# A nanobody against the helices of FlgN

The starting design is a 126-residue nanobody that lays all three of its CDR loops across helices of the flagellar biosynthesis protein FlgN from Planctomycetaceae.

Starting nanobody: QVQLVESGGGLVQPGGSLRLSCAASGSDFLLSVMGWYRQAPGKQRELVAHILSYGTTDYADSVKGRFTISRDNAKNTVYLQMNSLKPEDTAVYYCNERDLELALDGDLGDDEYNSWGQGTQVTVSS

FlgN target: MTANQPAEYLAFFKHRCEHCQILLALSEQQQAAISENQLDELLSIIGRKQRVLTLMEDTKREQPALWENWQTDREGLDSETRQRCEQYLAETESLLASLVQLEQQGTDQLKKNRDHTQAELQQISRSMKANDAYYDQGESPTHRFLDVGR

A model of the two together, with the target as the first chain:
Amino acid sequence: MTANQPAEYLAFFKHRCEHCQILLALSEQQQAAISENQLDELLSIIGRKQRVLTLMEDTKREQPALWENWQTDREGLDSETRQRCEQYLAETESLLASLVQLEQQGTDQLKKNRDHTQAELQQISRSMKANDAYYDQGESPTHRFLDVGR
Amino acid sequence: QVQLVESGGGLVQPGGSLRLSCAASGSDFLLSVMGWYRQAPGKQRELVAHILSYGTTDYADSVKGRFTISRDNAKNTVYLQMNSLKPEDTAVYYCNERDLELALDGDLGDDEYNSWGQGTQVTVSS
């Protein structure tokens, strides 16, 4: 039964694409903040990204049938709706690939900044224990904040 | 505060072309979906095209293949190339900016995350 309405699928994939657009735009701002050693801006950006990640997870949890049934239900959609959904999904995948690449660049730059700013690193380290979106040093509590599947 | 300034409208013969521009200021342009809407006399404002900041476009069926939306993120500018113009395309064309991050807040009204330009007239007449 293709009980999920075509408009529900379209809205779901459109919103995911838009959320990923926000994440990528914020990660570009994050890269600039890292390069300029703007700690307060960096922490603000991390918080904004965490809000978006939380909303994306909430949406999946609230509408699990859409995510779980897509492969089956897409064969029953009219071709225009399916094509639009697949366009949004493909763009989401492209945005996620770009996001992963940009996050790695940010991690690498933070390591370089750490080497050059020892006194400021202790100040940053206290702040980053609370909010760091990625963790270069392998400690478990920071990784749990990055695990959006939980 | 976001400000949008349209240009490029005018009078053109059927089959002709126009290029609309919209310069944005006061916004995080990469957080925005940019769009063009149009309103003919006595009709509702309708979407013509929109473009996400990283490439995805969508078009009204009536303009597919004839109109192309594009954006220049370095100049904070969005464009609408209109080819093969028809009398039915006659309308005031409005630039729209929708802030995606603000739109996440369910407590905001539409006017708090959508911004509109003043409009530019496009007239297609023989």
């Amino acid at each position: 039964m293709t009980a999920n309405q075509p408009a529900e699928y379209l809205a779901f994939f459109k919103h995911r694409c838009e959320h990923c657009q926000i994440l990528l735009a914020l990660s570009e701002q994050q890269q600039a903040a890292i390069s300029e050693n703007q700690l307060d801006e960096l922490l603000s950006i991390i918080g904004r990204k965490q809000r978006v990640l939380t909303l994306m997870e909430d949406t999946k949890r609230e509408q699990p049938a859409l995510w779980e049934n897509w492969q089956t239900d897409r064969e029953g959609l009219d071709s225009e709706t399916r094509q639009r959904c697949e366009q949004y999904l493909a763009e989401t995948e492209s945005l996620l690939a770009s996001l992963v690449q940009l996050e790695q660049q940010g991690t690498d730059q933070l390591k370089k900044n750490r080497d050059h700013t020892q006194a400021e690193l202790q100040q940053i380290s206290r702040s980053m224990k609370a909010n760091d979106a990625y963790y270069d040093q392998g400690e478990s509590p920071t990784h749990r904040f990055l695990d959006v599947g939980r | 505060q976001v400000q949008l300034v349209e240009s490029g409208g005018g009078l053109v013969q059927p089959g002709g072309s126009l290029r609309l521009s919209c310069a944005a200021s006061g916004s995080d342009f990469l957080l925005s979906v940019m769009g063009w809407y149009r309103q003919a006399p006595g009709k509702q404002r309708e979407l013509v095209a929109h473009i996400l900041s990283y490439g995805t476009t969508d078009y009204a069926d009536s303009v597919k293949g004839r109109f192309t939306i594009s954006r220049d993120n370095a100049k904070n500018t969005v464009y609408l190339q209109m080819n093969s113009l028809k009398p039915e395309d006659t309308a005031v064309y409005y630039c729209n900016e929708r802030d995606l991050e603000l739109a996440l807040d369910g407590d905001l009204g539409d006017d708090e995350y959508n911004s509109w330009g003043q409009g530019t007239q496009v007239t297609v007449s023989s």

Every gain, loss or lack of effect described here is a computational estimate, and the structures too are computed rather than measured. Numbering runs sequentially along each chain and follows no antibody scheme.

In the binder's CDR2, Y54 lies against target Q21, L24, E28 and L95, T56 rests on target Q87, Y88 and E91, and D58 forms a salt bridge with target R84. Three binder leucines, L31 from CDR1 and L100 and L104 from CDR3, gather around target I22, while binder E101 pairs with target R48. Each new design is made from the best one so far, the parent, and compared with it. All changes are in the binder.

## The loops around target I22 and R48

The first design combines L31→R and D105→Y. In the parent, L31 rests on target I22 and A25, and D105 grazes target R51. The result is a predicted loss. The nanobody sits differently, with R31 against target W67 and Y105 against target L53. Putting a charge on a nonpolar contact may unsettle the original arrangement, though either change could be responsible.

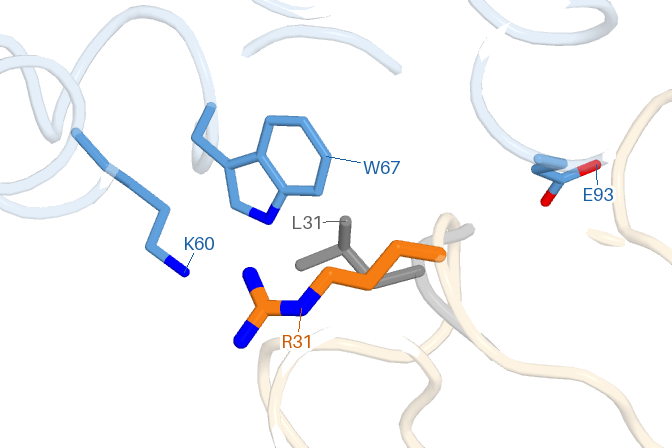
L31→R with target K60, W67 and E93, the parent overlaid on the new pose; the old side chain is gray, the new one orange and target residues blue. The close-ups each come from a single predicted structure, whose polar contacts are dashed; the text goes by what most predictions agree on, which may be fewer bonds.

Next come E101→Q and D105→W, replacing the partner of target R48 and the aspartate near target R51. Predicted affinity falls sharply, and the nanobody can no longer be placed with confidence. Two negative charges have been removed beside two target arginines, so lost attraction is a plausible cause, as is the bulk of the tryptophan.

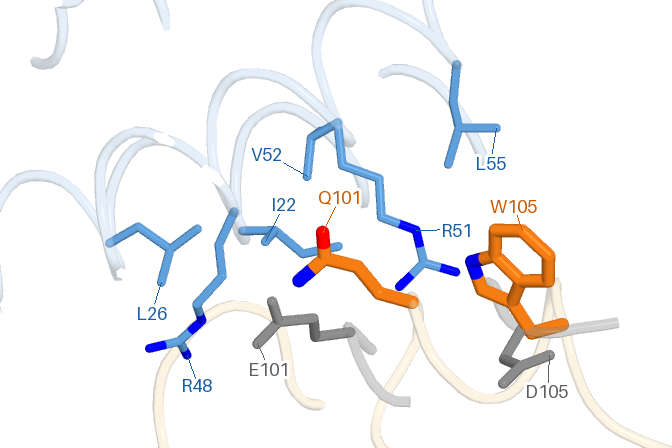
E101→Q and D105→W, shown with target I22, R48, R51 and L55.

L100→F puts an aromatic ring in place of the leucine touching target E18 and I22. This is predicted to weaken binding greatly. No reliable pose emerges. Both side chains are hydrophobic, so the difficulty may lie in how this parent's loops accommodate a flat, rigid ring.

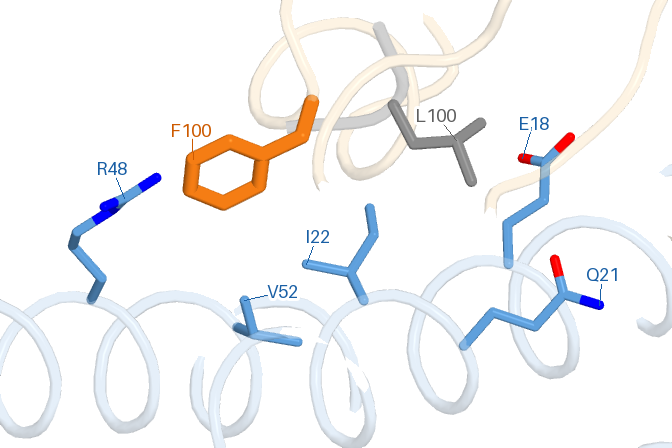
L100→F among target E18, Q21, I22, R48 and V52.

## The CDR2 flank and the CDR3 loop

T56→F and L104→M alter separate patches: T56 meets target Q87, Y88 and E91, while L104 meets target I22 and L55. This design is predicted to bind more tightly and becomes the parent. F56 keeps the same neighbors, and M104 adds target H19 and V52. Elsewhere, binder L31 reaches target L26, and binder R98 comes near the like charge of target K14. The ring probably covers more surface and the flexible methionine probably fits its patch more fully, but their contributions cannot be separated.

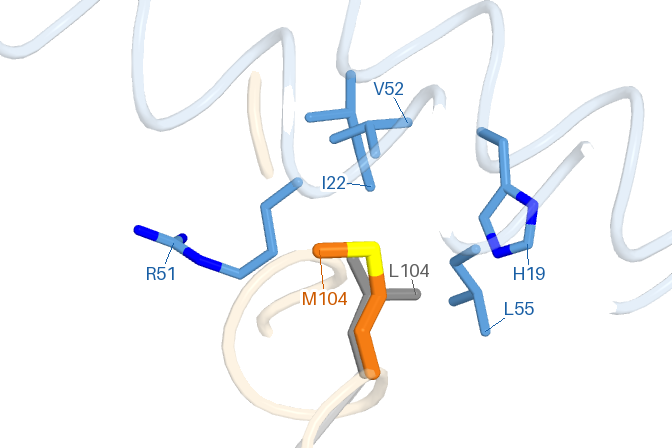
L104→M with target H19, I22, R51, V52 and L55.

L100→F is now made in this parent, where the leucine contacts target E18, Q21 and I22. A large predicted loss follows, with no dependable placement of the binder. F56 and M104 apparently do not suffice to make the ring fit.

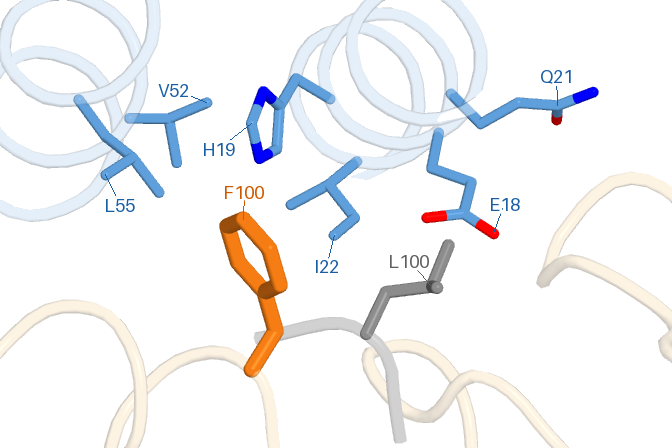
L100→F with target E18, H19, Q21, I22, V52 and L55.

R98→N removes a charge with mixed surroundings, since R98 forms a salt bridge with target E18 but also lies close to target K14. Predicted affinity falls. N98 makes no lasting contact, and the binder also loses the contacts of S32 and S53 with target Q21 and the salt bridge from K64 to target E80. The arginine's pairing seems to be worth more than the nearby repulsion costs.

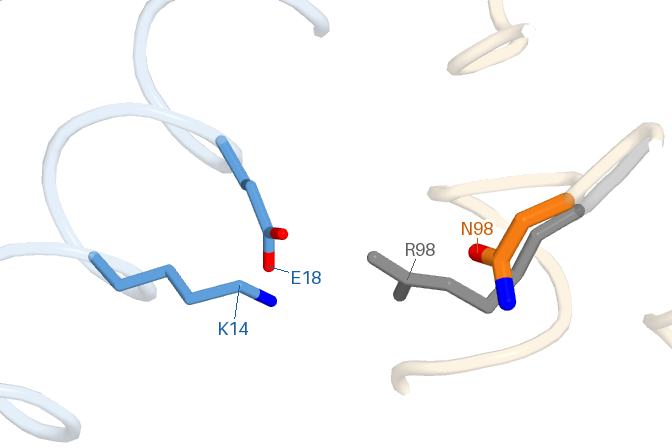
R98→N beside target K14 and E18.

## The helix face from target E18 to E28

V33→I adds one carbon to a CDR1 side chain that only brushes target E18 and Q21. The change is predicted to diminish binding. I33 does settle against target E18, but pressing a hydrocarbon onto a carboxylate may displace water without supplying a polar partner. Closer contact is not automatically favorable.

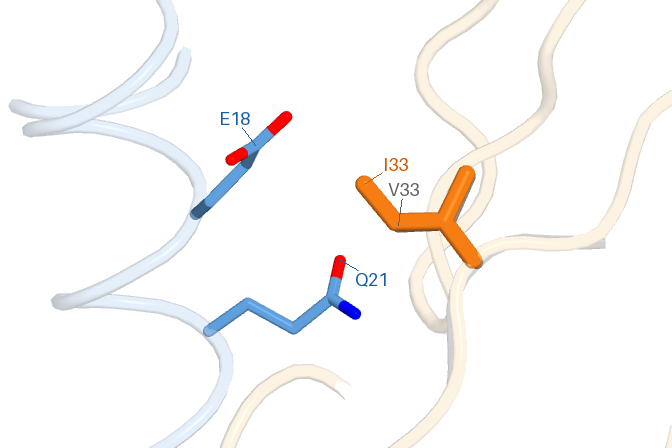
V33→I next to target E18 and Q21.

Y54→T and E101→D shorten two side chains. Y54 covers target Q21, L24, E28 and L95 and hydrogen-bonds to that glutamate, while E101 pairs with target R48 and R51. The predicted loss is large. T54 makes just a hydrogen bond to target E91, D101 retains only target R48, and binder L31 leaves target I22 and A25. Losing the ring's broad surface and the glutamate's reach could both matter.

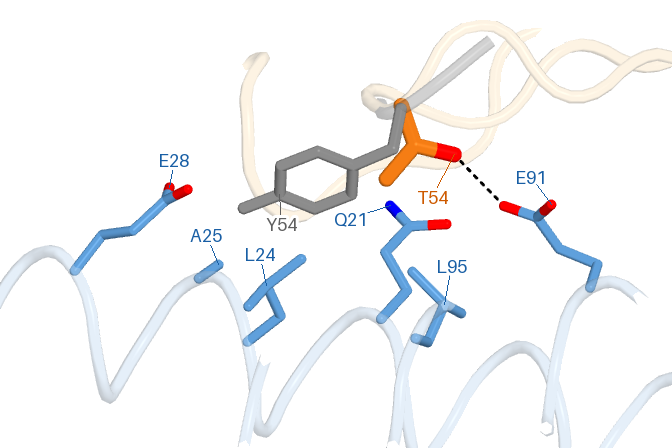
Y54→T with target Q21, L24, E28, E91 and L95.

L100→Q brings a polar amide to the position that touches target E18, Q21 and I22. This design is predicted to bind far more weakly, and its pose is uncertain. A likely reason is that target I22 needs a nonpolar neighbor and cannot satisfy an amide's hydrogen bonds.

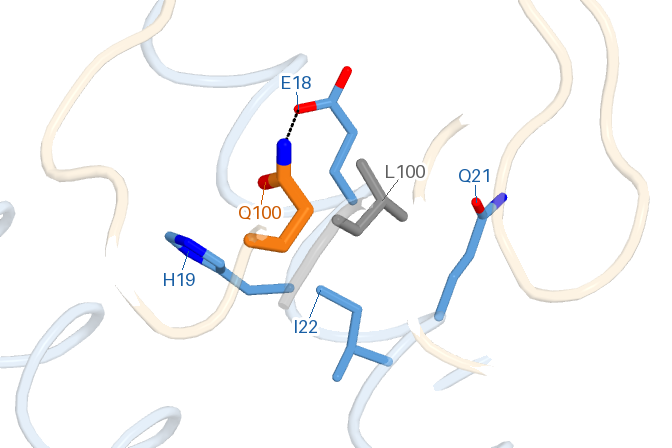
L100→Q with target E18, H19, Q21 and I22.

V33→T swaps a methyl group for a hydroxyl at the fringe of target E18 and Q21. Predicted affinity rises, and T33 is carried forward. The threonine has no persistent target contact, so direct contacts do not explain the result. Elsewhere, binder E101 gains contact with target I22 and binder D110 a hydrogen bond to target H15, while some contacts of binder L31, S32 and K64 disappear. A small polar residue may suit these polar surroundings better than valine or isoleucine.

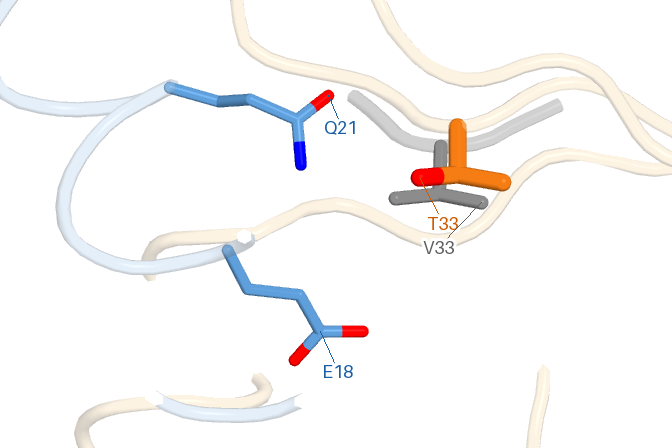
V33→T next to target E18 and Q21.

## CDR2 and the acidic residues of CDR3

L52→D is paired with D110→M. L52 leans on target Q21, and D110 hydrogen-bonds to target H15 and, through its backbone, to target K14. Together the changes are predicted to weaken binding severely. No trustworthy complex is obtained. The new aspartate might be repelled by acidic target residues nearby, and methionine cannot reproduce the side-chain hydrogen bond of D110.

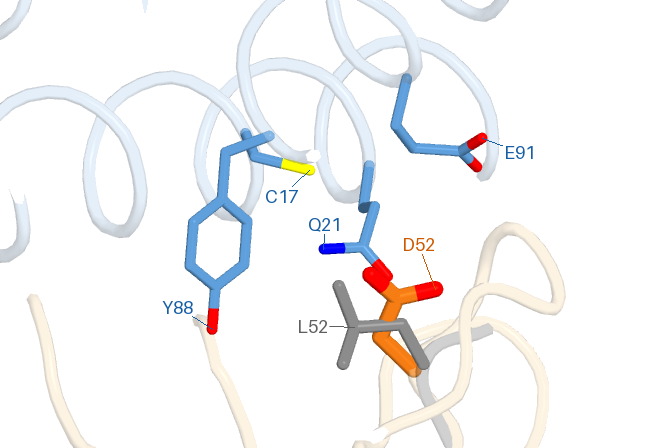
L52→D with target C17, Q21, Y88 and E91.

Another design joins Y54→N to D110→T. The tyrosine spans target Q21, L24, E28 and L95, with hydrogen bonds to target E28 and the backbone of target A25; D110 engages target K14 and H15. Predicted affinity drops steeply. N54 hydrogen-bonds to target Q21 and E91, and T110 rests on target H15. As with T54, new polar contacts seem a poor substitute for the ring, although the second change clouds the comparison.

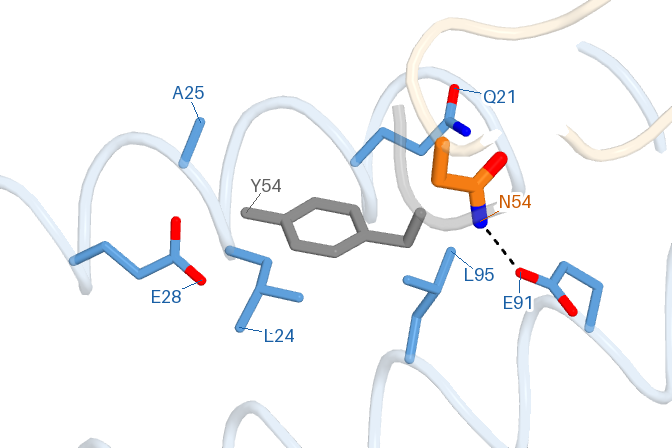
Y54→N with target Q21, L24, A25, E28, E91 and L95.

Y54→A and F56→Y trim the side chain over target L24 and L95 to a methyl group and add a hydroxyl to the ring on target Q87, Y88 and E91. The outcome is a large predicted loss, with the binder's position unresolved. Removing the ring at 54 is the more drastic change and the likelier cause, but Y56 is not tested alone.

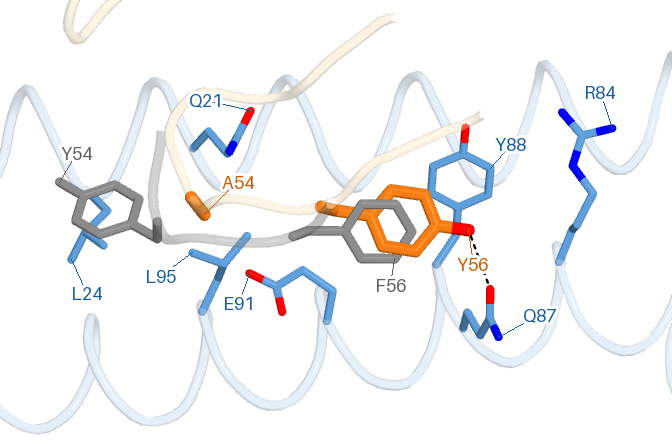
Y54→A and F56→Y with target Q21, L24, Q87, Y88, E91 and L95.

Y54→N and F56→N place small amides on those same two target patches. Binding is predicted to be much weaker, and no convincing pose is found. Without either ring, CDR2 probably offers too little nonpolar surface to target L24, Y88 and L95.

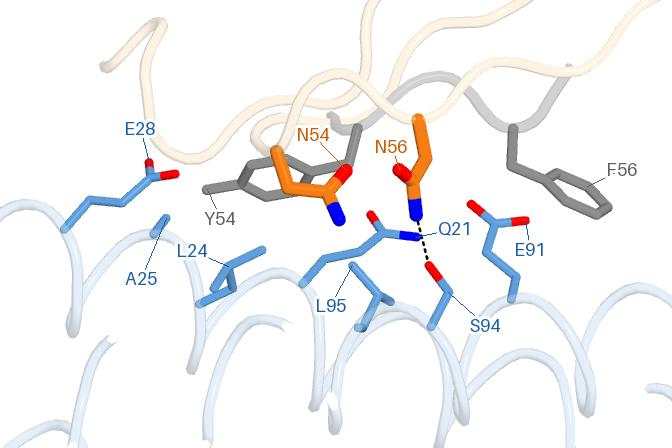
Y54→N and F56→N with target Q21, L24, E28, E91 and L95.

D58→N and E101→Y replace two acids: D58 pairs with target R84, and E101 pairs with target R48 while touching target I22. This combination is predicted to diminish binding greatly. It yields no well-defined arrangement, plausibly because salt bridges on two sides of the interface are removed at once.

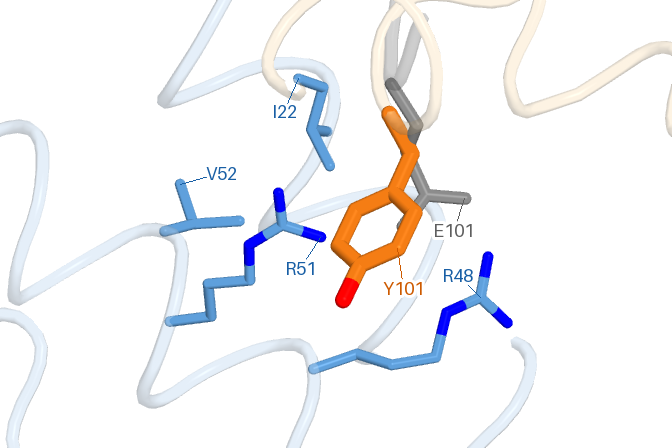
E101→Y with target I22, R48, R51 and V52.

## The CDR1 edge and its neighboring patches

L30→R is combined with L100→F. L30 makes only glancing contact with target A25 and E28, while L100 lies on target E18, Q21 and I22. The pair is predicted to boost binding, and both changes enter the parent. R30 lies along target Q29, and F100 contacts target I22, R48 and V52. CDR1 also finds new partners: D28 forms a salt bridge with target R48, and L31 moves from target I22 to target L26 and R48.

The same phenylalanine gives large predicted losses in two earlier designs, so context matters. The shift of binder L31 may make room for the ring. However, this design differs from the previous F100 design by both R30 and T33, and neither can be singled out.

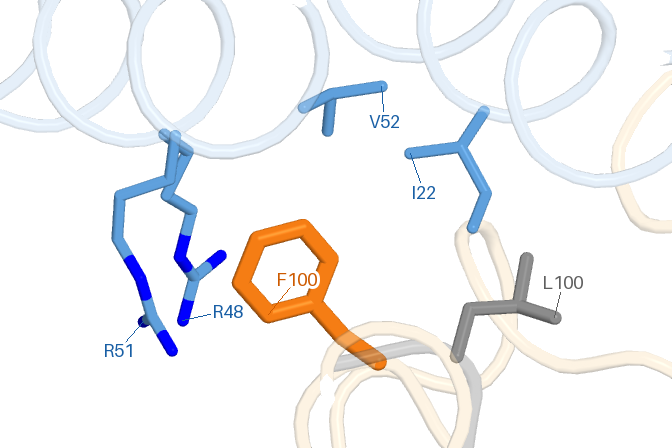
L100→F with target I22, R48, R51 and V52.

F100→V and D111→S change the ring on target I22, R48 and V52 and an aspartate with no stable target contact. The design is predicted to bind more weakly. The pose shifts, V100 touches target E18, H19 and I22, and S111 remains unengaged. Binder R30 loses target Q29, and binder L31 returns to target I22. This suggests that the ring and the CDR1 arrangement support each other, though an effect of S111 cannot be excluded.

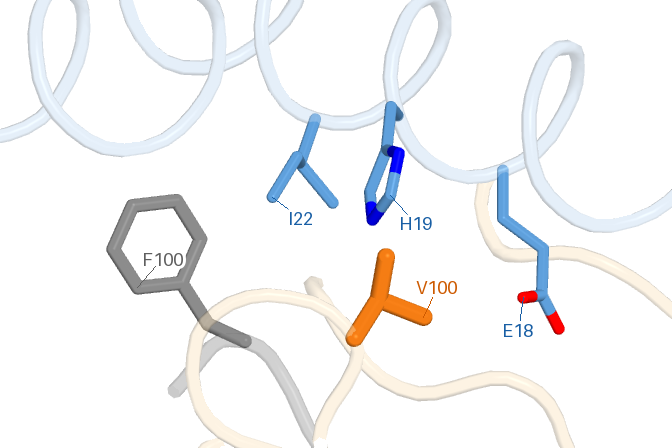
F100→V with target E18, H19 and I22.

R30→Q and Y54→F remove a charge and a hydroxyl. R30 touches target Q29, while Y54 covers target Q21, L24, A25, E28 and L95 and hydrogen-bonds to the glutamate. Predicted affinity is essentially unchanged, and the parent is retained. Q30 hydrogen-bonds to target Q29. F54 keeps most of the tyrosine's contacts but loses target L95 and the hydrogen bond to target E28. Unless the two changes offset each other, neither the charge at 30 nor the hydroxyl at 54 seems essential.

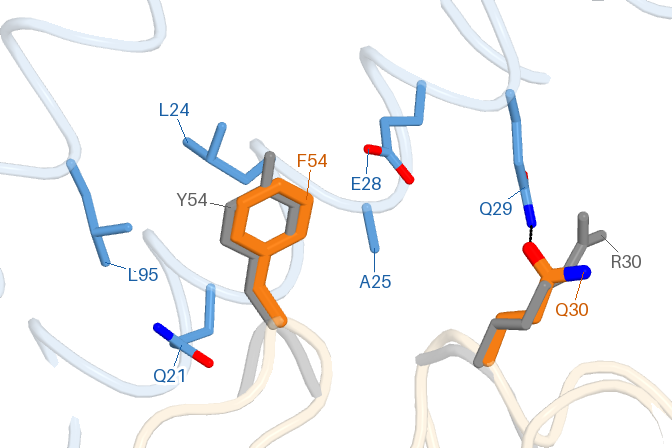
Y54→F and R30→Q with target Q21, L24, A25, E28, Q29 and L95.

## The interface as a whole

The best design carries L30→R, V33→T, T56→F, L100→F and L104→M, and is predicted to bind far more tightly than the starting nanobody.

Its sequence: QVQLVESGGGLVQPGGSLRLSCAASGSDFRLSTMGWYRQAPGKQRELVAHILSYGFTDYADSVKGRFTISRDNAKNTVYLQMNSLKPEDTAVYYCNERDFELAMDGDLGDDEYNSWGQGTQVTVSS

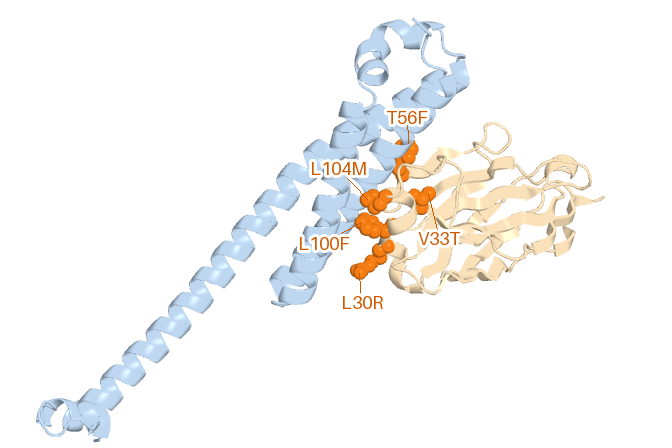
The whole final complex, with the target pale blue, the binder pale orange and side chains that differ from the start as orange spheres.

The predictions favor a binder with two groups of hydrophobic side chains. In CDR2, they favor an aromatic ring at 54, tyrosine or phenylalanine, over target Q21, L24 and A25, accompanied by L52 and by F56 against target Y88. In CDR3, they favor methionine at 104 near target V52 and L55, and a sizeable nonpolar residue at 100 on target I22. Leucine serves there in several parents, whereas phenylalanine is favored only in designs that also have T33 and arginine or glutamine at 30. Several of these preferences rest on paired changes.

Around those groups, the predictions favor complementary charges: binder D58 with target R84, binder R98 with target E18, and binder D28 and E101 with target R48 and R51. Binder position 33 suits a small polar threonine, which hydrogen-bonds to target E18 in the final model. On this computed evidence, the changes to avoid are small residues at 54, a polar residue at 100, extra hydrocarbon at 33, and removal of the charges that form the salt bridges.